The target is a phage tail assembly protein from Sporomusaceae.

Target sequence: MKNQEGTASENQDTTTGNITIPFRKPFVFEGNKYTEIKLDLDKLTGKDVIDAEAEARAMGVRAIMLESAKAYQAIIAAKAAGVSVDLIQALPAKEFSSVTGEVQSFLLE

Starting antibody Fv, numbered sequentially along its heavy (HC) and light (LC) chains: VH: EVQLVESGGGLVQPGKSLKLSCEASGFSISYASMHWVRQAPGRGLESVAYIELDGKPPKYADAVKGRFTVSRDNAKNLLFLQMNILKSEDTAMYYCARGGVPIHYWGQGTMVTVSS VL: DIQMTQSPSSLPASLGDRVTINCQASQDIETRLNWYQQKPGKAPKLLIYYTNKLADGVPSRFSGSGSGRDSSFTISSLESEDIGSYYCQQKFEALLTFGPGTKLEIK

The two are predicted to dock like this:
């Protein structure tokens, strides 16, 4: 818990890495229907982060602050959700922004 | 840069087996969907197999179900296609392909010829 | 399985012509349709994704349109390097399906 804000939210500092992002509409990807995506960010290891950096660099990401690069954030989100990065990149823009925004907050906290 | 390189093709007799490999570089196949696609000489493209992530069942074209098995070795960044009980109609160029990002990456292909 | 059809199967055309290839899916696939070019002896090359978006490095004379079950691919002014086969491909289901192809030839 960052500061005391445990109000109507059940969010806790130690569980901020387990985030569910509901979709505005059902999203069909490769024959499967998704109404949400769950990010288990707390289960990621340093190896996952290092591997994501290498993958982002190989894909041409050149940002000095990778933690702010959307492509890097998408790779991390895919690892956290146990889905292909293809699914993350195919999300509608609002859902994609929500997903990558949560990853950014997690990495920069 | 992203690269895919297939290997393991060759001439084989009907009823025999062959294992194809695809080596990926520039990305981790552990979080990418991967495809095998084939093309018989002078014919169109035909999907063979699809594999997403560990723990999710692969999908196969009807023509190869029960005979072909797709698998991956995430630590070595390799995709495999085990082809059993080969038939002459399996003769084709076999490509591996990465799904995902709007640009599909394809290997150069490996030729499988099934002939007596 | 989603079945894909394409017309025409063979398309002879002259340099500078506007060329259109049509593709139909057996069910609504929204805009999840790709177009590929294949030169003899080469792997397929992605030209158009999500029905109407150009892949990187693809000339602006190529375009795509459509939605639902019906899509089309257009070359606004045919050039000699455009000879080859063209395939539509759905990406709505996990297992991809391709159209049967259109062989484009210069008269």
């Amino acid at each position: 818990m960052k500061n005391q804000e445990g109000t109507a939210s059940e969010n806790q500092d130690t569980t901020t890495g387990n985030i569910t992002i509901p979709f505005r509409k059902p999203f069909v990807f490769e024959g499967n229907k998704y109404t949400e995506i769950k990010l288990d960010l707390d289960k990621l290891t340093g190896k996952d982060v290092i591997d994501a950096e290498a993958e982002a660099r190989a894909m041409g990401v050149r940002a000095i602050m990778l933690e702010s690069a959307k492509a890097y954030q998408a790779i991390i989100a895919a690892k956290a959700a146990g889905v292909s990065v293809d699914l993350i990149q195919a999300l509608p823009a609002k859902e994609f922004s929500s997903v990558t925004g949560e990853v950014q907050s997690f990495l920069l906290e | 840069e992203v690269q895919l390189v297939e290997s393991g093709g060759g001439l084989v007799q009907p009823g025999k087996s062959l294992k194809l490999s695809c080596e990926a570089s520039g990305f981790s196949i552990s979080y990418a969907s991967m495809h095998w696609v084939r093309q018989a000489p002078g014919r169109g493209l035909e999907s063979v197999a699809y594999i997403e992530l560990d723990g999710k069942p692969p999908k196969y074209a009807d023509a190869v179900k029960g005979r072909f098995t797709v698998s991956r070795d995430n630590a070595k960044n390799l995709l495999f296609l085990q082809m059993n009980i080969l038939k002459s109609e399996d003769t084709a160029m076999y490509y591996c392909a990465r799904g995902g990002v709007p640009i599909h990456y394809w290997g150069q292909g490996t030729m499988v010829t099934v002939s007596s | 399985d989603i079945q894909m059809t394409q017309s025409p199967s063979s398309l002879p055309a002259s340099l500078g012509d506007r060329v259109t290839i049509n593709c139909q899916a057996s069910q609504d696939i929204e805009t999840r349709l790709n177009w590929y070019q294949q030169k003899p002896g080469k792997a397929p090359k992605l030209l158009i994704y999500y029905t109407n978006k150009l892949a990187d490095g693809v000339p602006s004379r190529f375009s795509g349109s459509g939605s639902g079950r019906d899509s089309s691919f257009t070359i606004s002014s045919l050039e000699s390097e455009d000879i080859g086969s063209y395939y539509c491909q759905q990406k709505f289901e996990a297992l991809l399906t391709f159209g049967p192809g259109t062989k484009l030839e210069i008269k």

All structures and outcomes described here are computed predictions that remain unverified by experiment.

LC F92N replaces a CDR-L3 phenylalanine whose contacts are unknown, since the starting design has no reliable placement. The mutation yields a predicted looser binder. The mutant's placement is also uncertain, leaving the loss unexplained.

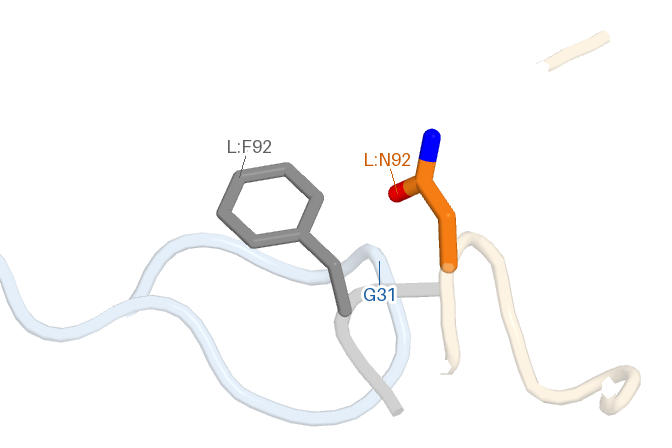
LC F92N near target Gly31, with the old binder superposed on the new pose (old side chain gray, new orange, target blue). These views use one predicted model apiece and draw its polar contacts as dashes; a bond that most other predictions lack is treated as absent in the text.

HC S28D+L53Y alters CDR-H1 and CDR-H2, again without known contacts. In the model, the pair seems to hurt binding. No dependable pose emerges, and the starting sequence remains the working design.

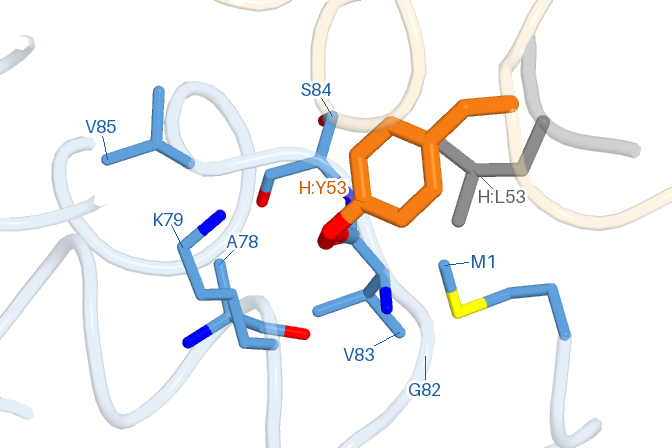
HC L53Y near target Gly82, Val83 and Ser84.

LC R32I replaces a CDR-L1 arginine with no assignable partner. When evaluated, it helps predicted binding and enters the working design. The complex now has a credible pose, with LC Ile32 grazing target Val28. A compact hydrophobic residue probably suits this valine better than a long, charged one.

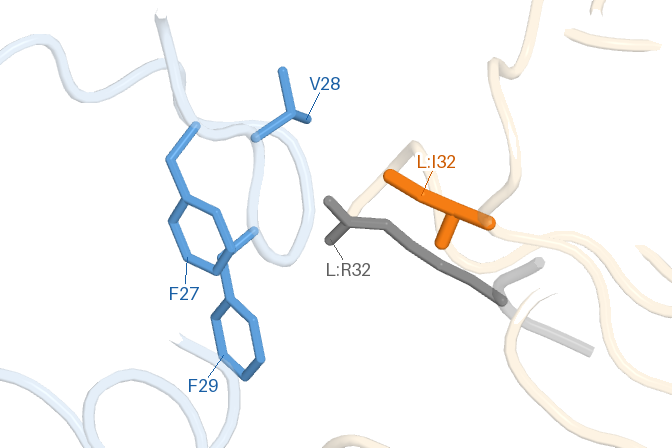
LC R32I beside target Phe27, Val28 and Phe29.

HC S28H+G100K changes two residues whose backbones hydrogen-bond to the target, Ser28 to Glu55 and Gly100 to Glu30. It yields a much looser predicted binder and is discarded. The pose becomes uncertain, possibly because larger side chains crowd these close backbone approaches.

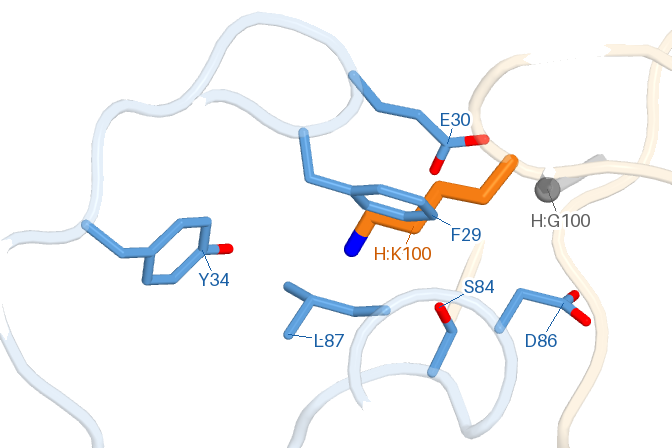
HC G100K superposed on the earlier pose, near target Phe29, Glu30 and Asp86.

HC E52D+P57R alters CDR-H2, where Glu52 lies near the like-charged target Glu30 and Pro57 has no steady partner. The pair seems to help modelled binding and is retained. Neither new residue makes a stable contact, but the shorter aspartate plausibly eases repulsion. HC Ile103, LC Tyr50 and LC Ala94 gain packing against target Met59, Ala90 and Glu30, respectively. HC Gly100 and LC Lys91 lose their bond and packing with target Glu30, and HC Tyr31 its packing with target Val85.

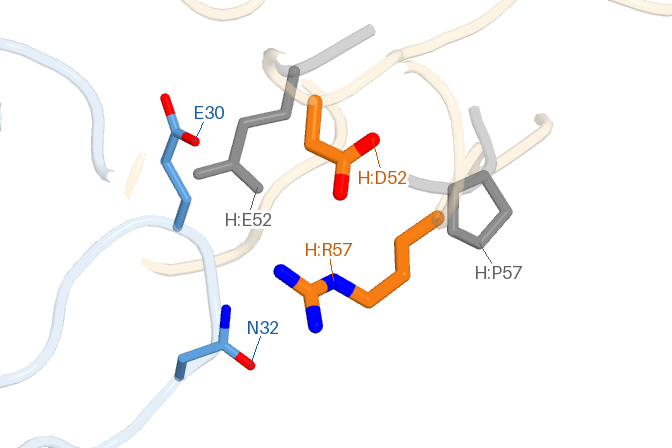
HC E52D+P57R near target Glu30 and Asn32.

HC L53N+LC E93H replaces a leucine resting on target Val83 and Ser84 and a glutamate brushing target Glu30 and Gly31. The combination greatly hurts predicted binding and is dropped. No reliable pose remains. Losing hydrophobic cover over the valine may be responsible, although neither mutation is tested alone.

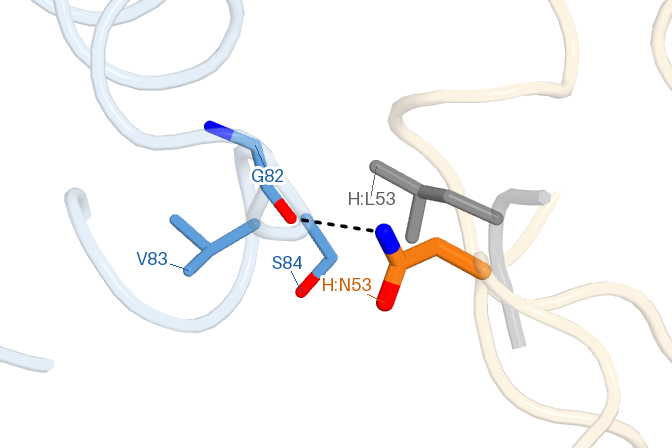
HC L53N beside target Gly82, Val83 and Ser84.

HC F27Y+Y31G changes two CDR-H1 aromatics. Phe27 skims target Glu55, while Tyr31 packs against target Glu55 and Ile75 and hydrogen-bonds through its backbone to Ser84 and Val85. The mutant is a predicted looser binder and is set aside. HC Tyr27 packs against target Glu55, Ala58 and Met59, but HC Gly31 only grazes target Ser84 and Val85, and HC Ser28 loses its hydrogen bond. The new packing apparently cannot compensate for the missing ring.

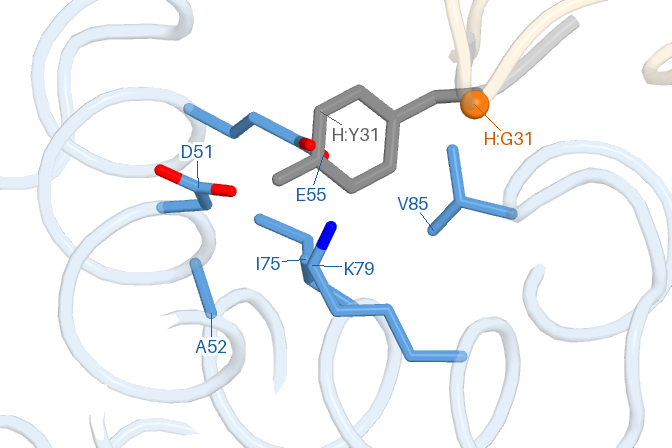
HC Y31G near target Glu55, Ile75 and Val85.

HC P58I+I103T replaces a proline without steady contacts and a CDR-H3 isoleucine lying against target Met59. Both join the working design, as they seem to help computed binding. HC Ile58 makes no stable contact, and HC Thr103 lightly touches target Met59, Asp86 and Gln89. HC Arg57 now hydrogen-bonds to the target Glu30 backbone and LC Ile32 packs against target Val28, while HC Leu53 loses its packing on target Ser84. The benefit may therefore be indirect, through resettling of the loops.

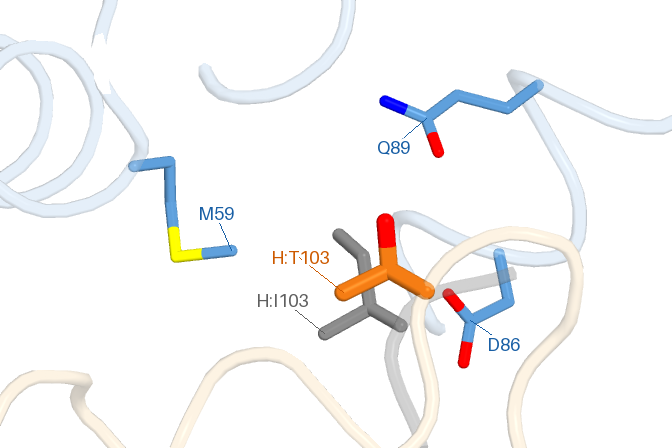
HC I103T near target Met59, Asp86 and Gln89.

HC S33D+Y50L replaces two hydrogen-bond partners of target Glu30, with the tyrosine also packing against it. Evaluation predicts a large loss of binding, and the pair is rejected. The model no longer places the binder with confidence. Removing both hydroxyls and setting a carboxylate beside the glutamate probably destabilizes this site.

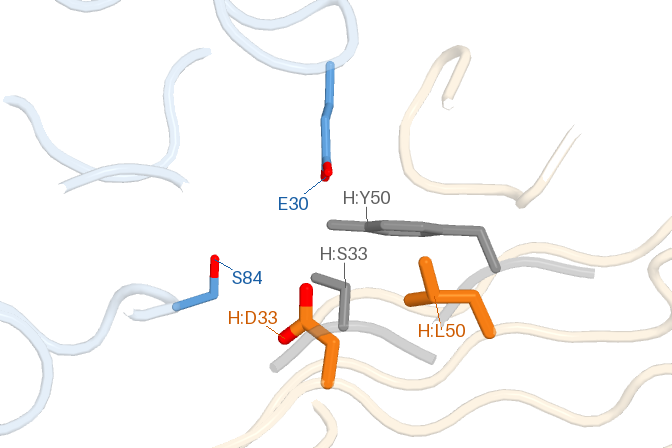
HC S33D+Y50L near target Glu30 and Ser84.

HC G26E+LC A94H alters a glycine at the edge of target Ala58 and Met59 and an alanine packed against target Glu30. The result is a far looser predicted binder, which is not kept. Its pose is unresolved, perhaps because one or both positions lack room for a larger side chain.

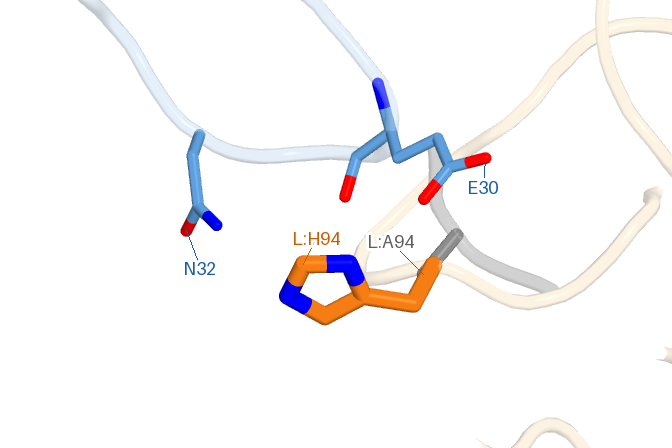
LC A94H near target Glu30 and Asn32.

HC V101D changes a CDR-H3 residue with no steady target contact. It seems not to matter for predicted binding, and the working design keeps valine. HC Asp101 also lacks a partner. A new hydrogen bond from HC Thr103 to target Asp86 may offset the loss of a salt bridge between LC Lys91 and target Glu30.

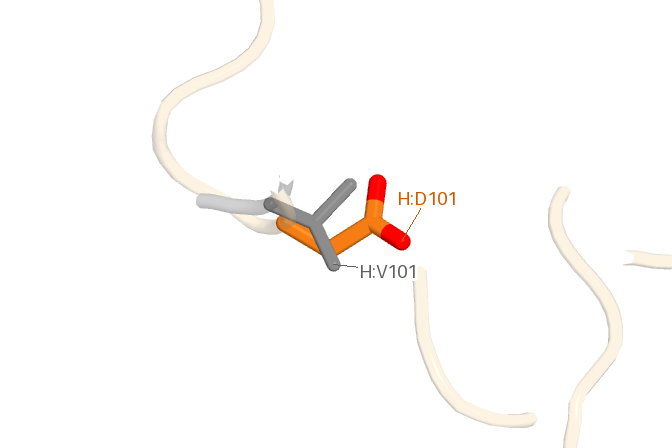
HC V101D, with no target residue close enough to be drawn.

HC F27L+Y50W replaces the phenylalanine grazing target Glu55 and the tyrosine bonded to target Glu30. The pair severely hurts modelled binding and is discarded. HC Leu27 packs against target Met59. HC Trp50 still lies against target Glu30 but forms no hydrogen bond, and HC Asp52 now sits near that like charge. HC Ser28 loses its bond and HC Tyr31 its packing on target Ile75. Bulk alone seems a poor substitute for the tyrosine hydroxyl.

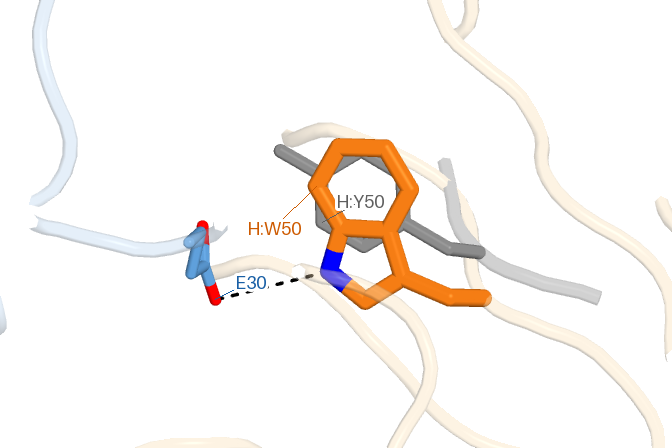
HC Y50W beside target Glu30.

HC Y31F removes the hydroxyl from a ring packed against target Glu55, Ile75 and Val85. It yields a binder predicted to be about equivalent, so tyrosine stays. HC Phe31 packs against target Glu55, Ile75 and Lys79, keeps the backbone bond with Val85 and adds one to Ser84. The ring and backbone thus appear to matter more than the hydroxyl.

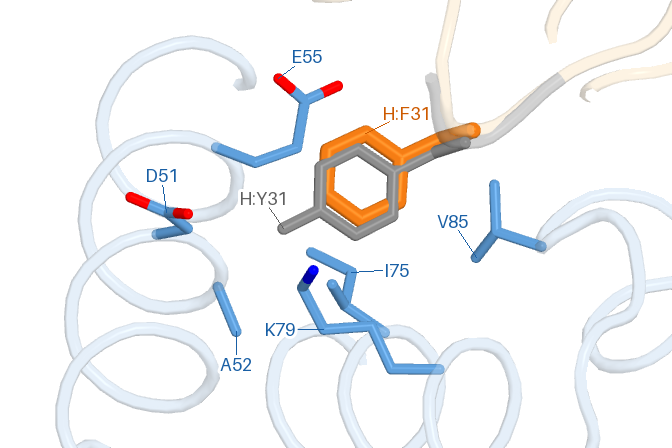
HC Y31F among target Glu55, Ile75, Lys79 and Val85.

HC Y31D+S33T replaces that same ring and the serine bonded to target Glu30. It seems to hurt predicted binding badly and is not adopted. HC Thr33 preserves the bond and adds packing. HC Asp31 forms a salt bridge with target Lys79 but lies near the like-charged Glu55, while the HC Ser28 bond and LC Ile32 packing disappear. Exchanging aromatic packing for an acid is the likelier cause.

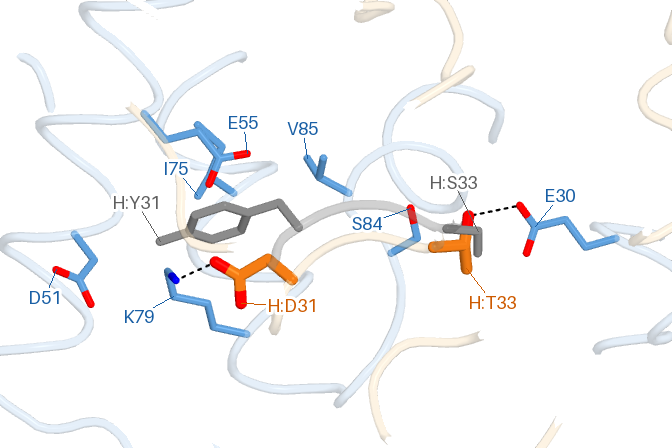
HC Y31D+S33T near target Glu30, Glu55 and Lys79.

HC R98H+LC E93T changes a CDR-H3 arginine salt-bridged to target Asp86 and a glutamate skimming target Glu30 and Gly31. Computed binding falls sharply, and the pair is dropped. LC Thr93 keeps the light contacts, but HC His98 only grazes the aspartate. HC Ser28 loses its bond, and HC Tyr31 its packing on target Glu55 and Ile75. Histidine, shorter and mostly neutral, probably cannot replace the salt bridge.

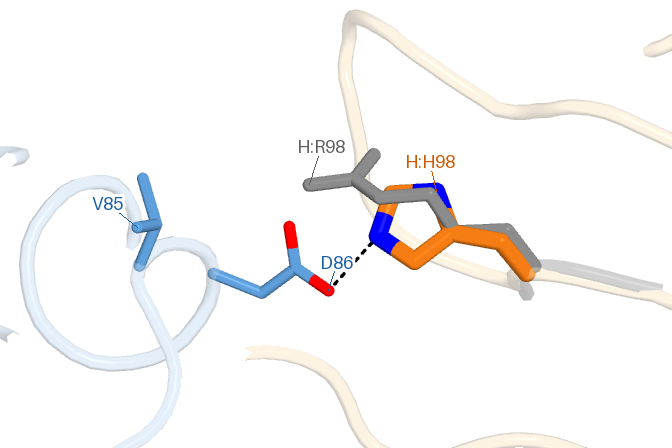
HC R98H near target Val85 and Asp86.

HC A32V+G99L enlarges an alanine brushing target Ser84 and Asp86 and a glycine without steady contacts. It yields a predicted tighter binder and is retained. HC Val32 adds only a faint contact with target Val85, and HC Leu99 has no stable partner. These contacts do not explain the gain, which might reflect firmer loop conformations.

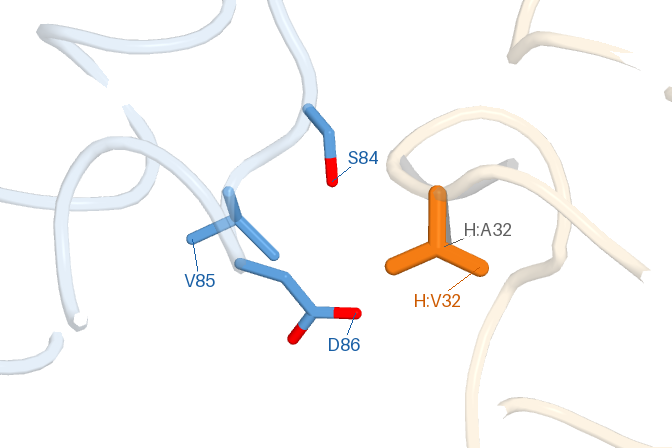
HC A32V beside target Ser84, Val85 and Asp86.

The best design overall carries LC R32I and HC A32V+E52D+P57R+P58I+G99L+I103T. It has a confidently modelled interface and is predicted to bind far better than the start.

Final sequence: VH: EVQLVESGGGLVQPGKSLKLSCEASGFSISYVSMHWVRQAPGRGLESVAYIDLDGKRIKYADAVKGRFTVSRDNAKNLLFLQMNILKSEDTAMYYCARLGVPTHYWGQGTMVTVSS VL: DIQMTQSPSSLPASLGDRVTINCQASQDIETILNWYQQKPGKAPKLLIYYTNKLADGVPSRFSGSGSGRDSSFTISSLESEDIGSYYCQQKFEALLTFGPGTKLEIK

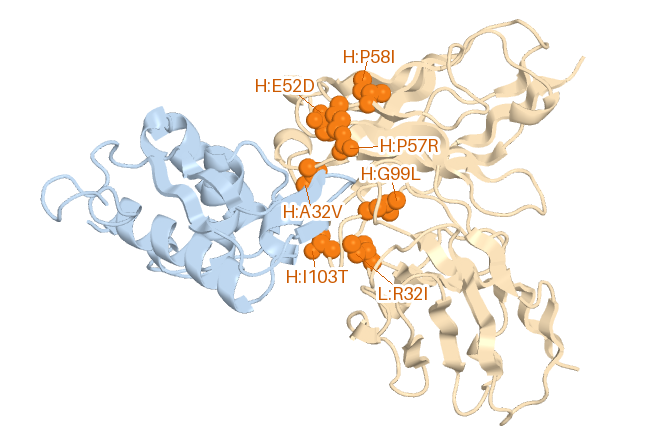
The final complex, with the target pale blue, the binder pale orange and mutated side chains as orange spheres.

The predictions favor a binder that surrounds target Glu30 with hydrogen-bond donors and positive charge: hydroxyls at HC 33 and 50, LC Lys91 for a salt bridge and HC Arg57 for the backbone, with the small LC Ala94 packed alongside. Target Asp86 is matched by HC Arg98. An aromatic ring at HC 31, either tyrosine or phenylalanine, covers target Glu55 and Ile75 while its backbone pairs with Val85, and the HC Ser28 backbone also bonds to target Glu55. Hydrophobic side chains suit the target's valines, with HC Leu53 on Val83 and LC Ile32 and Phe92 on Val28, the phenylalanine also pairing with the target Gly31 backbone.

The predictions disfavor arginine at LC 32 and asparagine at LC 92. Less certainly, because the evidence comes from paired mutations, they argue against acids near target Glu30 or Glu55, loss of the HC 31 ring, HC 50 hydroxyl or HC 98 charge, and bulky residues at HC 100 or LC 94.